Designing a minibinder for a Clostridium DUF3783 domain-containing protein

The target, a DUF3783 domain-containing protein from Clostridium (possibly a single domain of it): MNSSKNILVYGVEPSKILFLNSFFSKNRLPSCNCIDDSMENMIMSDILKDASKNTKCSSSKQSIIIFNNLSQVEMSTAIALIKKVLKPKPIFASITPNSITWTFAQLKEELINEKKFFEGK

The starting minibinder: WSDDEDLETYQLMTRLSNPEFMAAFRRELARRGESLEELEASLAGLSDRERDRELRHRFIEMLRDPEVRRRFRRAVRELIRREAA

In silico complex, binder last:
Amino acid sequence: MNSSKNILVYGVEPSKILFLNSFFSKNRLPSCNCIDDSMENMIMSDILKDASKNTKCSSSKQSIIIFNNLSQVEMSTAIALIKKVLKPKPIFASITPNSITWTFAQLKEELINEKKFFEGK
Amino acid sequence: WSDDEDLETYQLMTRLSNPEFMAAFRRELARRGESLEELEASLAGLSDRERDRELRHRFIEMLRDPEVRRRFRRAVRELIRREAA
Repeated sequence: MNSSKNILVYGVEPSKILFLNSFFSKNRLPSCNCIDDSMENMIMSDILKDASKNTKCSSSKQSIIIFNNLSQVEMSTAIALIKKVLKPKPIFASITPNSITWTFAQLKEELINEKKFFEGK
Repeated sequence: WSDDEDLETYQLMTRLSNPEFMAAFRRELARRGESLEELEASLAGLSDRERDRELRHRFIEMLRDPEVRRRFRRAVRELIRREAA
């Protein structure tokens, strides 16, 4: 069972990752672990097992932040801090019993689809 | 629905498999005379991912109602308050 707390970051430029990690450290939140398009075929549970090895991150038109095993308070704090650093704001999500079994490509597709649906587009 | 806080609140709750989210969803279905069990049964022919998508889309449609959004925001605030205590 994966019990560690993770903040996975997609599509955010490295200089912004540095600012986020500084804020997260001061707030007892985990450091960012980057994911990128080379990991699209990996199942999310496998990505989380190797999270510390995900050091590459580059900017993308749509950034995504994925929380694992954070409390509601922790996620609310992280979101507030992230919004200070990232413009435009990213898609926020957390790992669920369903999504932990999906590939990153599948999860990304669902998140983008959900955002479009939420916005009425 | 352009309120960024509402979207962020929804994203938090739906991505946690939180019992409070599922309870809120079940209550909103019941207010319309529907049951979660019957909704899930109607989706039995779909893949797991497709079923998950349909359930999420259904709740997003319900959140277009301001009263549903207010009740959902209240539930989330109470959960956060309990955790902070």

Every structure here, and every verdict on whether a swap helps or harms binding, comes from computation rather than measurement.

1. What does Q11V+H57M+R64Q do to the starting design? Predicted affinity falls, so the start remains the running best. In the binder's opening loop, Val11 gives up the contact Gln11 made with target Phe92. On helix 4, Met57 stays against target Phe117 but drops the hydrogen bond to Asn113, while Gln64 loses the one to Phe117's backbone. The pose also shifts, and no single swap can be blamed.

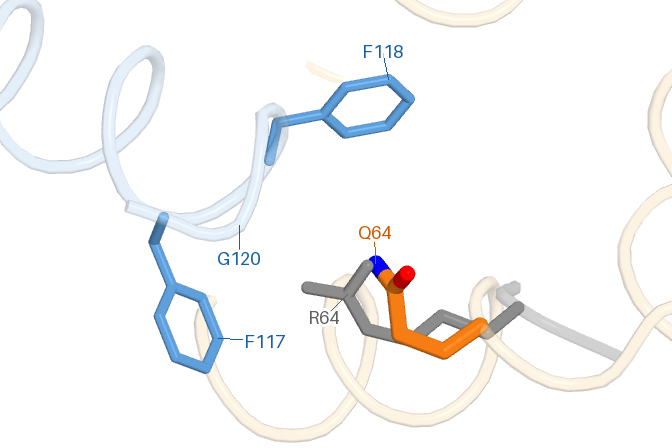
R64Q beside target Phe117, Phe118 and Gly120, with the old side chain gray, the new one orange and target residues blue. Only one of the repeated predictions is pictured each time, with dashes for its possible hydrogen bonds; the text goes by what most predictions agree on, which may be fewer bonds.

2. How does N18A+R49N+D52N fare? It is strongly disfavored by the calculation, which cannot place the binder reliably. Loop residue Asn18 only grazed the target, but on helix 4, Arg49 formed salt bridges with target Glu109 and Glu110, and Asp52 hydrogen-bonded to Asn98. Both lay against target Trp102. Short, neutral asparagine probably cannot replace those charged groups.

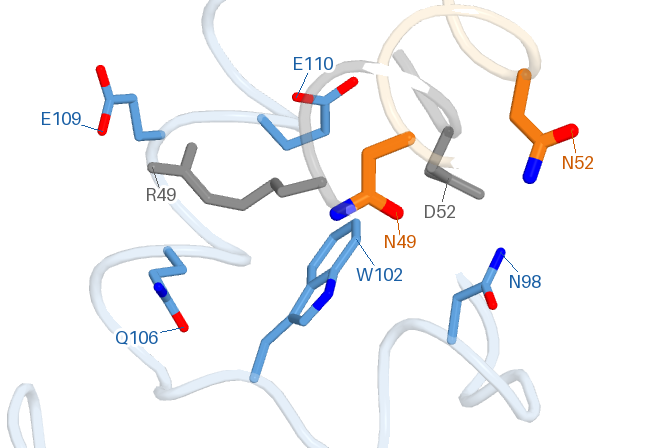
R49N and D52N with target Asn98, Trp102, Gln106, Glu109 and Glu110.

3. What about L12P+R49L+R56H? This is a much poorer predicted binder. In helix 1, Pro12 leaves the target's Met75 and Ile79, where Leu12 rested. Leu49 still touches target Trp102 but cannot form salt bridges, and His56 on helix 4 loses those Arg56 made with Glu110 and Glu114. This acidic face seems to need long, positive partners.

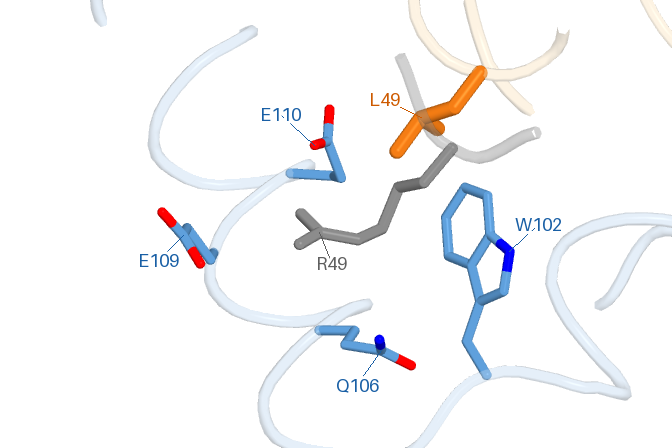
R49L with target Trp102, Gln106, Glu109 and Glu110.

4. Where does L7M+L16A+L79F leave things? It is predicted to be tolerated, with little change, and is not adopted. Met7 in the opening loop keeps target Phe118, and Phe79 on helix 5 keeps Gln72, each a hydrophobic replacement for leucine. Ala16 in helix 1 adds a backbone hydrogen bond to target Ser94, without evident net benefit.

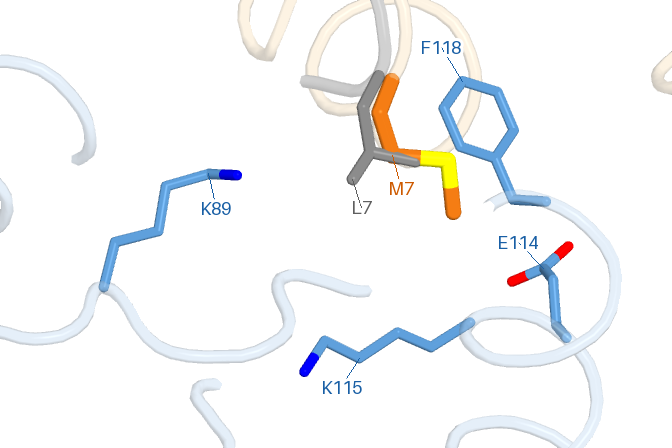
L7M with target Lys89, Glu114, Lys115 and Phe118.

5. What follows from E5D+L12V+A24E? Predicted affinity rises, and this becomes the running best. Binder residue 12 leaves target Met75 and Ile79 and, as valine, meets Glu114 with a backbone hydrogen bond. Its neighbors find new places too: Tyr10 now covers Met75 and Ile79, and Met13 settles against target Trp102, Leu107 and Leu111. Neither Asp5 in the loop nor Glu24 on helix 2 makes lasting contact, so this reseating may explain the gain, though no swap is isolated.

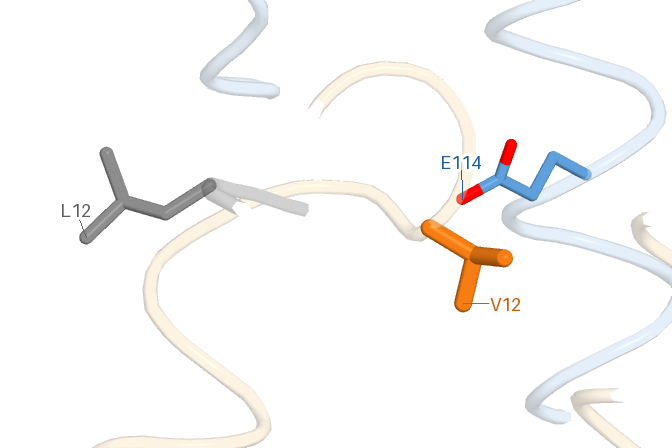
L12V with target Glu114, the old binder laid onto the new pose.

6. And if the running best takes W1M+M13N+E61V? Predicted affinity is lower. Binder residue 1 has no stable contact either way, and Val61 on helix 4 still touches target Phe117. In helix 1, however, Asn13 abandons methionine's hydrophobic site and its backbone hydrogen bond to target Glu114. A short polar side chain probably suits that site poorly.

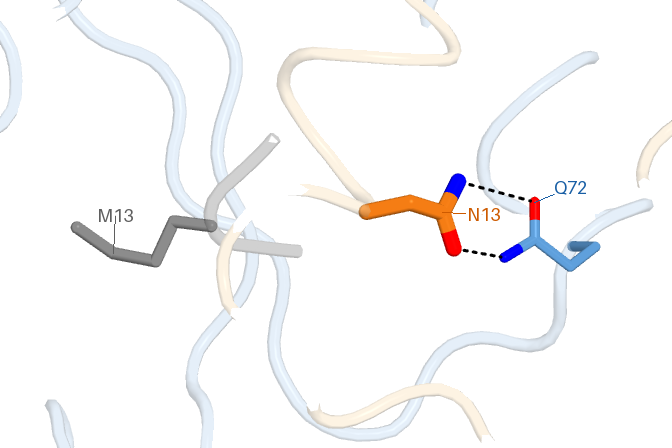
M13N with target Gln72, the old binder laid onto the new pose.

7. How is Y10M+H57R+I60Y judged? The calculation disfavors it. Met10 in the loop fails to hold target Met75 and Ile79, and Arg57 loses the bond to Asn113. On helix 4, Tyr60 gains a hydrogen bond to target Glu114 but gives up isoleucine's contact with Phe117. The new bond apparently does not repay the combined losses.

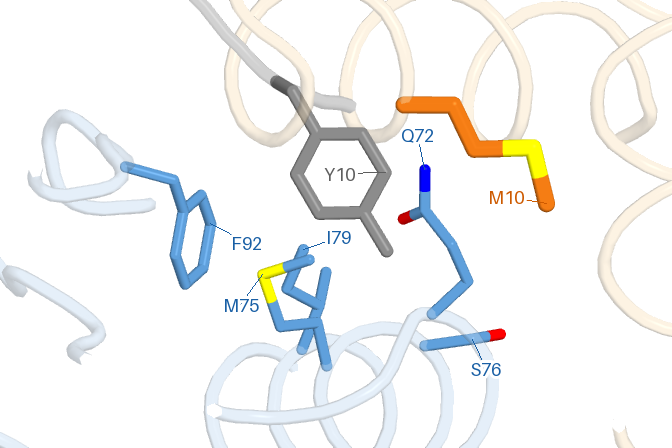
Y10M with target Gln72, Met75, Ser76, Ile79 and Phe92.

8. What does Y10P do alone? It is predicted to be advantageous and is carried forward. Pro10 keeps target Met75 and Ile79 and adds Phe92, while the binder's Thr9 gains a hydrogen bond to target Lys89. Proline offers a compact nonpolar ring and restricts the backbone, which may hold the loop in a useful shape.

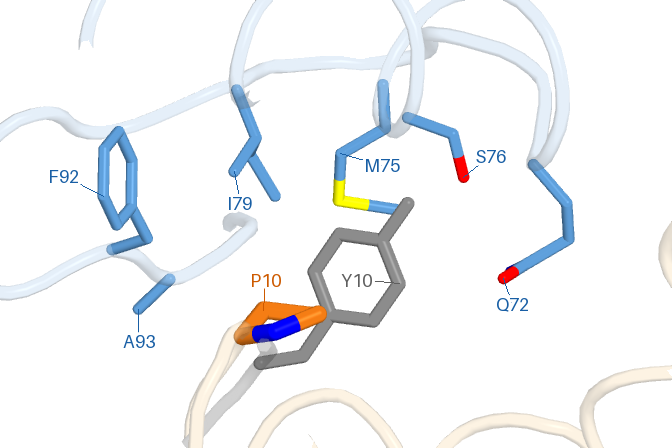
Y10P with target Gln72, Met75, Ser76, Ile79, Phe92 and Ala93.

9. What comes of F21L+F72W+R74E, in helices 2 and 5? The result is a better predicted binder and the new running best. None of these positions steadily touches the target, before or after. Yet the binder's Asp4 gains target Phe118, and Asp5 forms salt bridges with target Lys83 and Lys89. The effect is presumably indirect, and the contacts do not reveal how it arises.

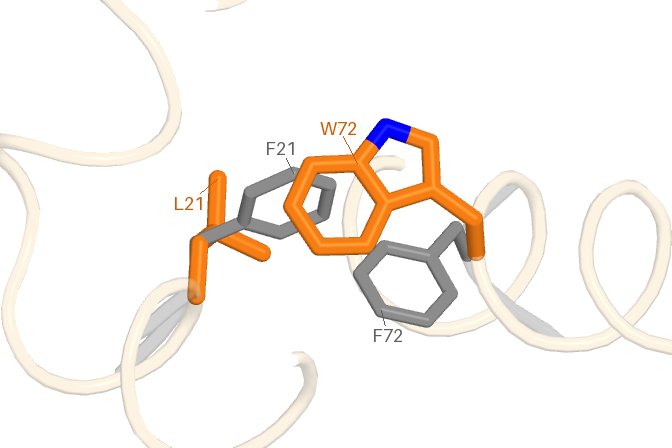
F21L and F72W, with no target residue near enough to draw.

10. How does the running best respond to R15K+R49K+R56E? Predicted affinity falls sharply, and no dependable pose emerges. Arg15 in helix 1 had hydrogen-bonded to target Gln72. The lysines preserve charge, but Glu56 puts an acid where arginine paired with target Glu110 and Glu114. Repulsion is a plausible cause, although the lysines may contribute.

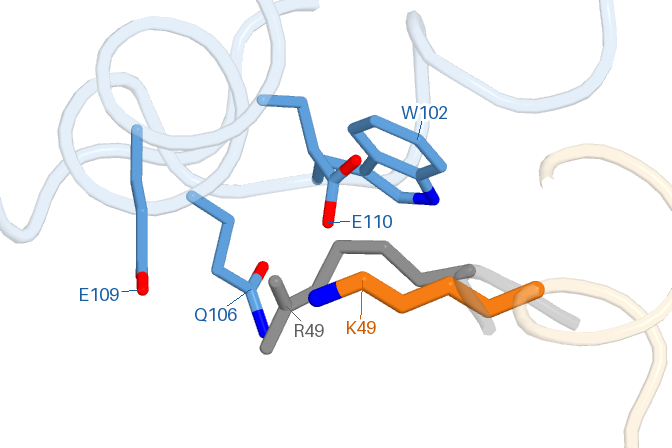
R49K with target Trp102, Gln106, Glu109 and Glu110.

11. What is the verdict on Q11Y+R49E+H57R? It is predicted to be very damaging. By this step, the binder's Gln11 lies against target Ile91, Leu111 and Glu114, hydrogen-bonding to Leu111's backbone and pairing backbone to backbone with Phe92. Tyr11 loses those bonds and moves toward target Met75 and Ile79. Glu49 brings like charge near target Glu110, and Arg57 again misses Asn113, so several regions suffer together.

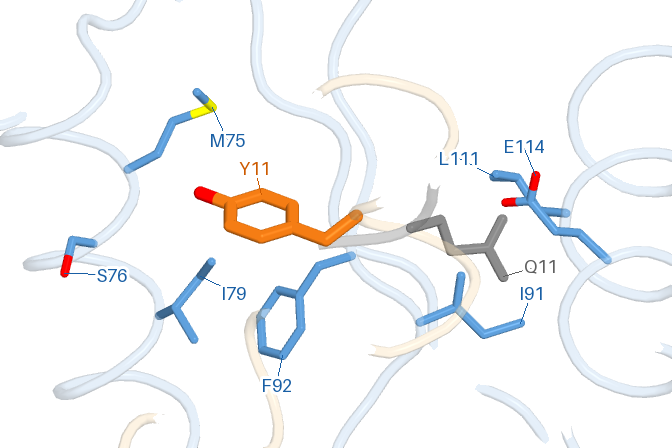
Q11Y with target Met75, Ser76, Ile79, Ile91, Phe92, Leu111 and Glu114.

12. What happens with M13A+T14S+E74R? Predicted affinity is far lower. Ala13 is too short to fill methionine's site. Next along helix 1, Thr14 touched target Met75 and hydrogen-bonded to Ser94's backbone, whereas Ser14 only skims the surface. Arg74 undoes an earlier swap and still makes no lasting contact. Lost bulk in helix 1 is a likely contributor.

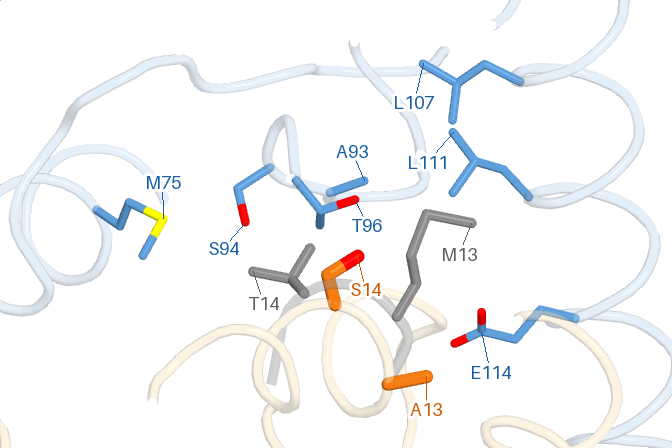
M13A and T14S with target Met75, Ala93, Ser94, Thr96, Leu107, Leu111 and Glu114.

13. How about Q11I+H57W+R64S? The calculation weighs heavily against it. Ile11 loses glutamine's hydrogen bonds and scarcely reaches target Phe92. Trp57 covers target Asn113 and Phe117 without histidine's hydrogen bond, while binder residue 64 is marginal either way. The opening loop also releases target Phe118, suggesting that Gln11 helps anchor it.

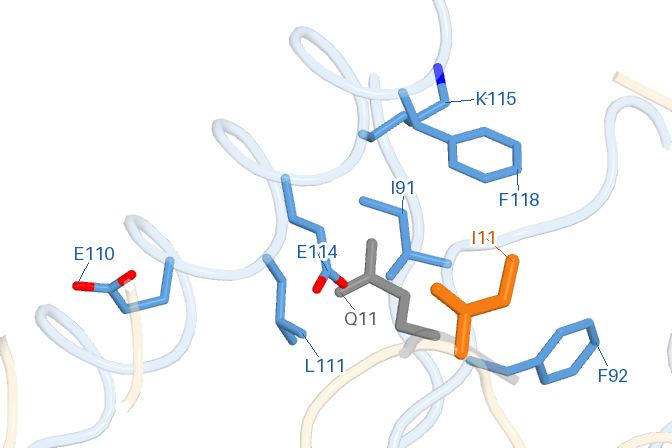
Q11I with target Ile91, Phe92, Leu111, Glu114, Phe118 and their neighbors.

14. What does W1L+M13H+R49H bring? It gives a poorer predicted binder. Leu1, like the tryptophan, has no firm contact. His13 keeps target Trp102 and the backbone bond to Glu114, and adds a hydrogen bond to Ser99, but loses Leu107 and Leu111. His49 retains Trp102 without the salt bridges. The rings seem to be only partial substitutes.

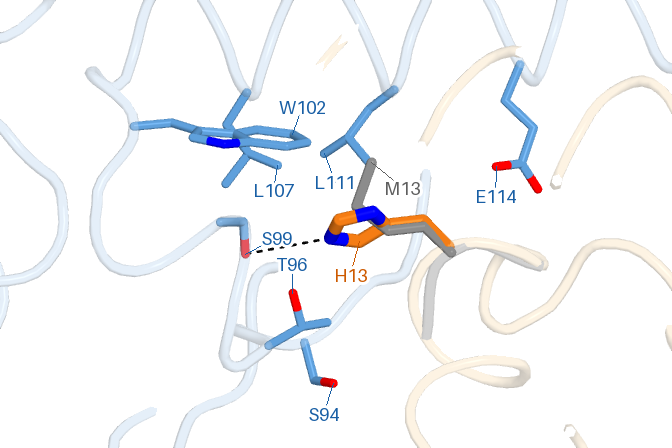
M13H with target Ser99, Trp102, Leu107, Leu111, Glu114 and their neighbors.

15. Where does R49Q+I60V+E83T come out? Predicted affinity drops steeply. Gln49 offers target Glu110 a hydrogen bond in place of a salt bridge, and the smaller Val60 loses Glu114. On helix 5, Glu83 had hydrogen-bonded to target Ser71 and the backbone of Gln72 and Val73, at the start of a helix, where a carboxylate fits well. Thr83 appears too short for that role.

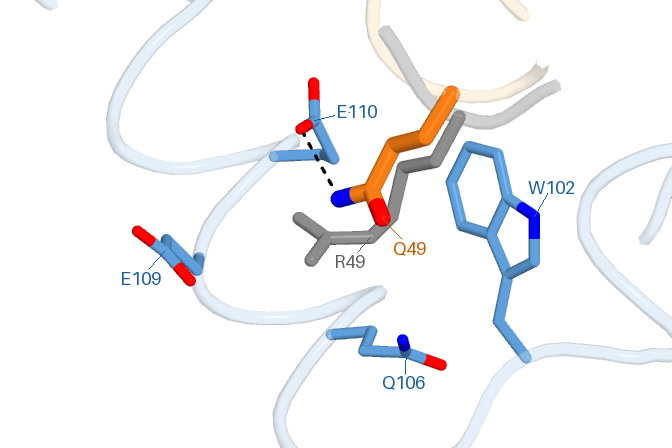
R49Q with target Trp102, Gln106, Glu109 and Glu110.

16. What is the effect of P10M by itself? It is disfavored by the calculation. Met10 keeps target Met75 and Phe92 and reaches Phe67 and Ala93, but loses Ile79. The binder's Asp4 and Asp5 also let go of target Phe118, Lys83 and Lys89. As in step 8, loop shape may matter more than side-chain reach.

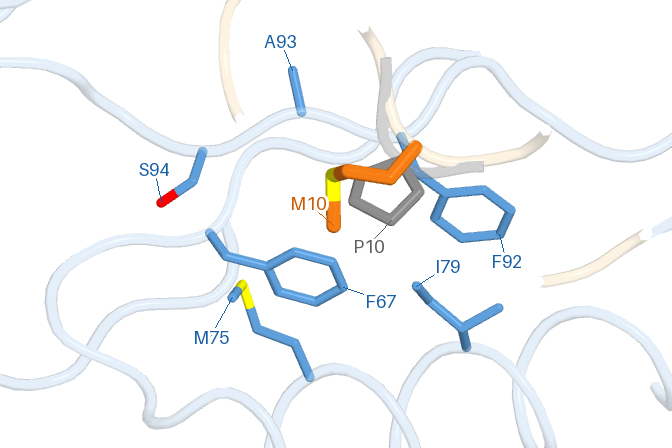
P10M with target Phe67, Met75, Ile79, Phe92, Ala93 and Ser94.

17. How does T9S+S17Y+H57R compare? Its predicted affinity is much lower. Tyr17 in helix 1 keeps target Thr96 and adds Pro97 and a hydrogen bond to Asn98. But Ser9 in the loop surrenders threonine's contacts with target Ile79, Phe92 and Lys89, and Arg57 lacks the Asn113 bond. These losses may outweigh whatever tyrosine adds.

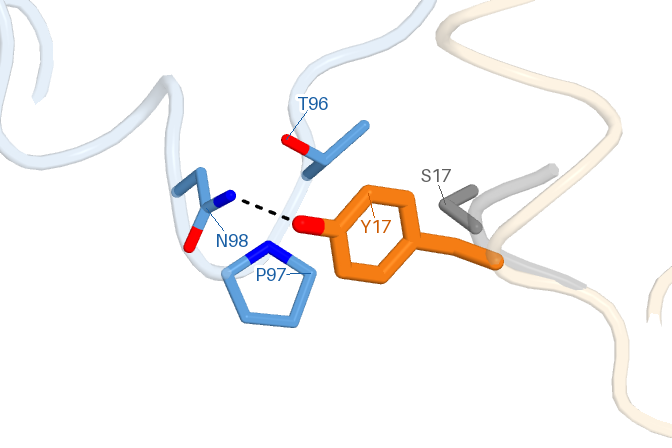
S17Y with target Thr96, Pro97 and Asn98.

18. What does I60Y do on its own? The swap is predicted to be severely damaging. Tyr60 touches the same target residues as isoleucine, Glu114, Phe117 and Phe118, so its own contacts do not explain the result. The binder's Asp4 and Asp5, however, lose their hold. Perhaps the larger ring disturbs the opening loop, which shares Phe118.

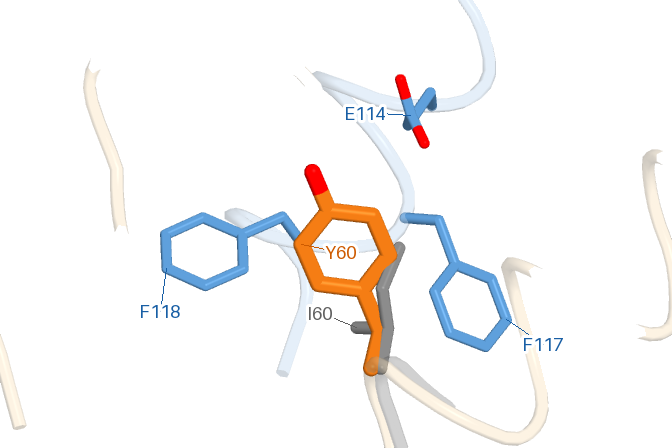
I60Y with target Glu114, Phe117 and Phe118.

19. What results from N18G+R49A+E83K? It is strongly disfavored by the calculation, and the binder's placement becomes uncertain. Asn18 contributed little contact, but Ala49 removes the charge facing target Glu109 and Glu110. Lys83 reverses the charge beside target Ser71, Gln72 and Val73. Disrupting both anchors probably accounts for the fall.

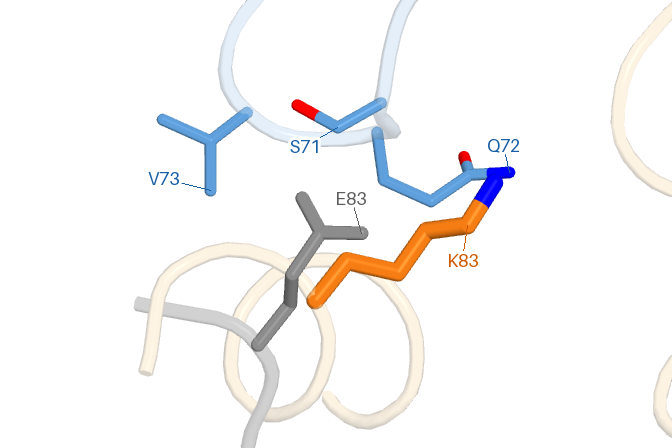
E83K with target Ser71, Gln72 and Val73, the variant laid onto the earlier design's pose.

The best design overall comes from step 9 and carries E5D+Y10P+L12V+F21L+A24E+F72W+R74E. Its predicted affinity is far higher than the start's, and its interface is modelled with confidence.

Its sequence: WSDDDDLETPQVMTRLSNPELMAEFRRELARRGESLEELEASLAGLSDRERDRELRHRFIEMLRDPEVRRRWREAVRELIRREAA

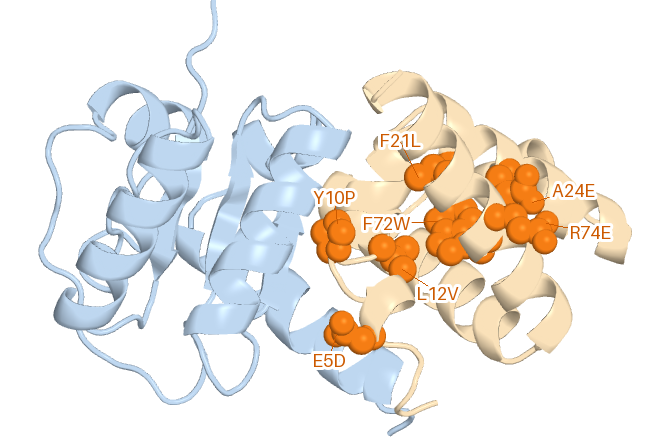
The final complex, with the target pale blue, the binder pale orange and side chains that differ from the start as orange spheres.

What, then, does this target want? On helix 4, the predictions favor arginines at binder positions 49, 53 and 56, facing target Glu109, Glu110 and Glu114. Beside them they favor Asp52 and His57, hydrogen-bonded to target Asn98 and Asn113, and a medium-sized aliphatic Ile60 against Phe117 and Phe118.

In the opening loop and helix 1, they favor Asp5 near the target's lysines, Thr9 and compact Pro10 on the hydrophobic patch around target Ile79 and Phe92, and Gln11 for its hydrogen bonds. Val12 and Met13 offer their backbones to target Glu114, with methionine's long nonpolar side chain reaching Trp102, Leu107 and Leu111. Thr14 bonds to target Ser94, and on helix 5, Glu83 caps the target helix at Gln72.

The predictions argue against neutral or acidic replacements for Arg49 and Arg56, short or polar side chains at 13, tyrosine at 60, and added contacts that come at the cost of the opening loop's grip. Only the preferences at positions 10 and 60 rest on single swaps; the others are inferred from grouped swaps and modelled contacts.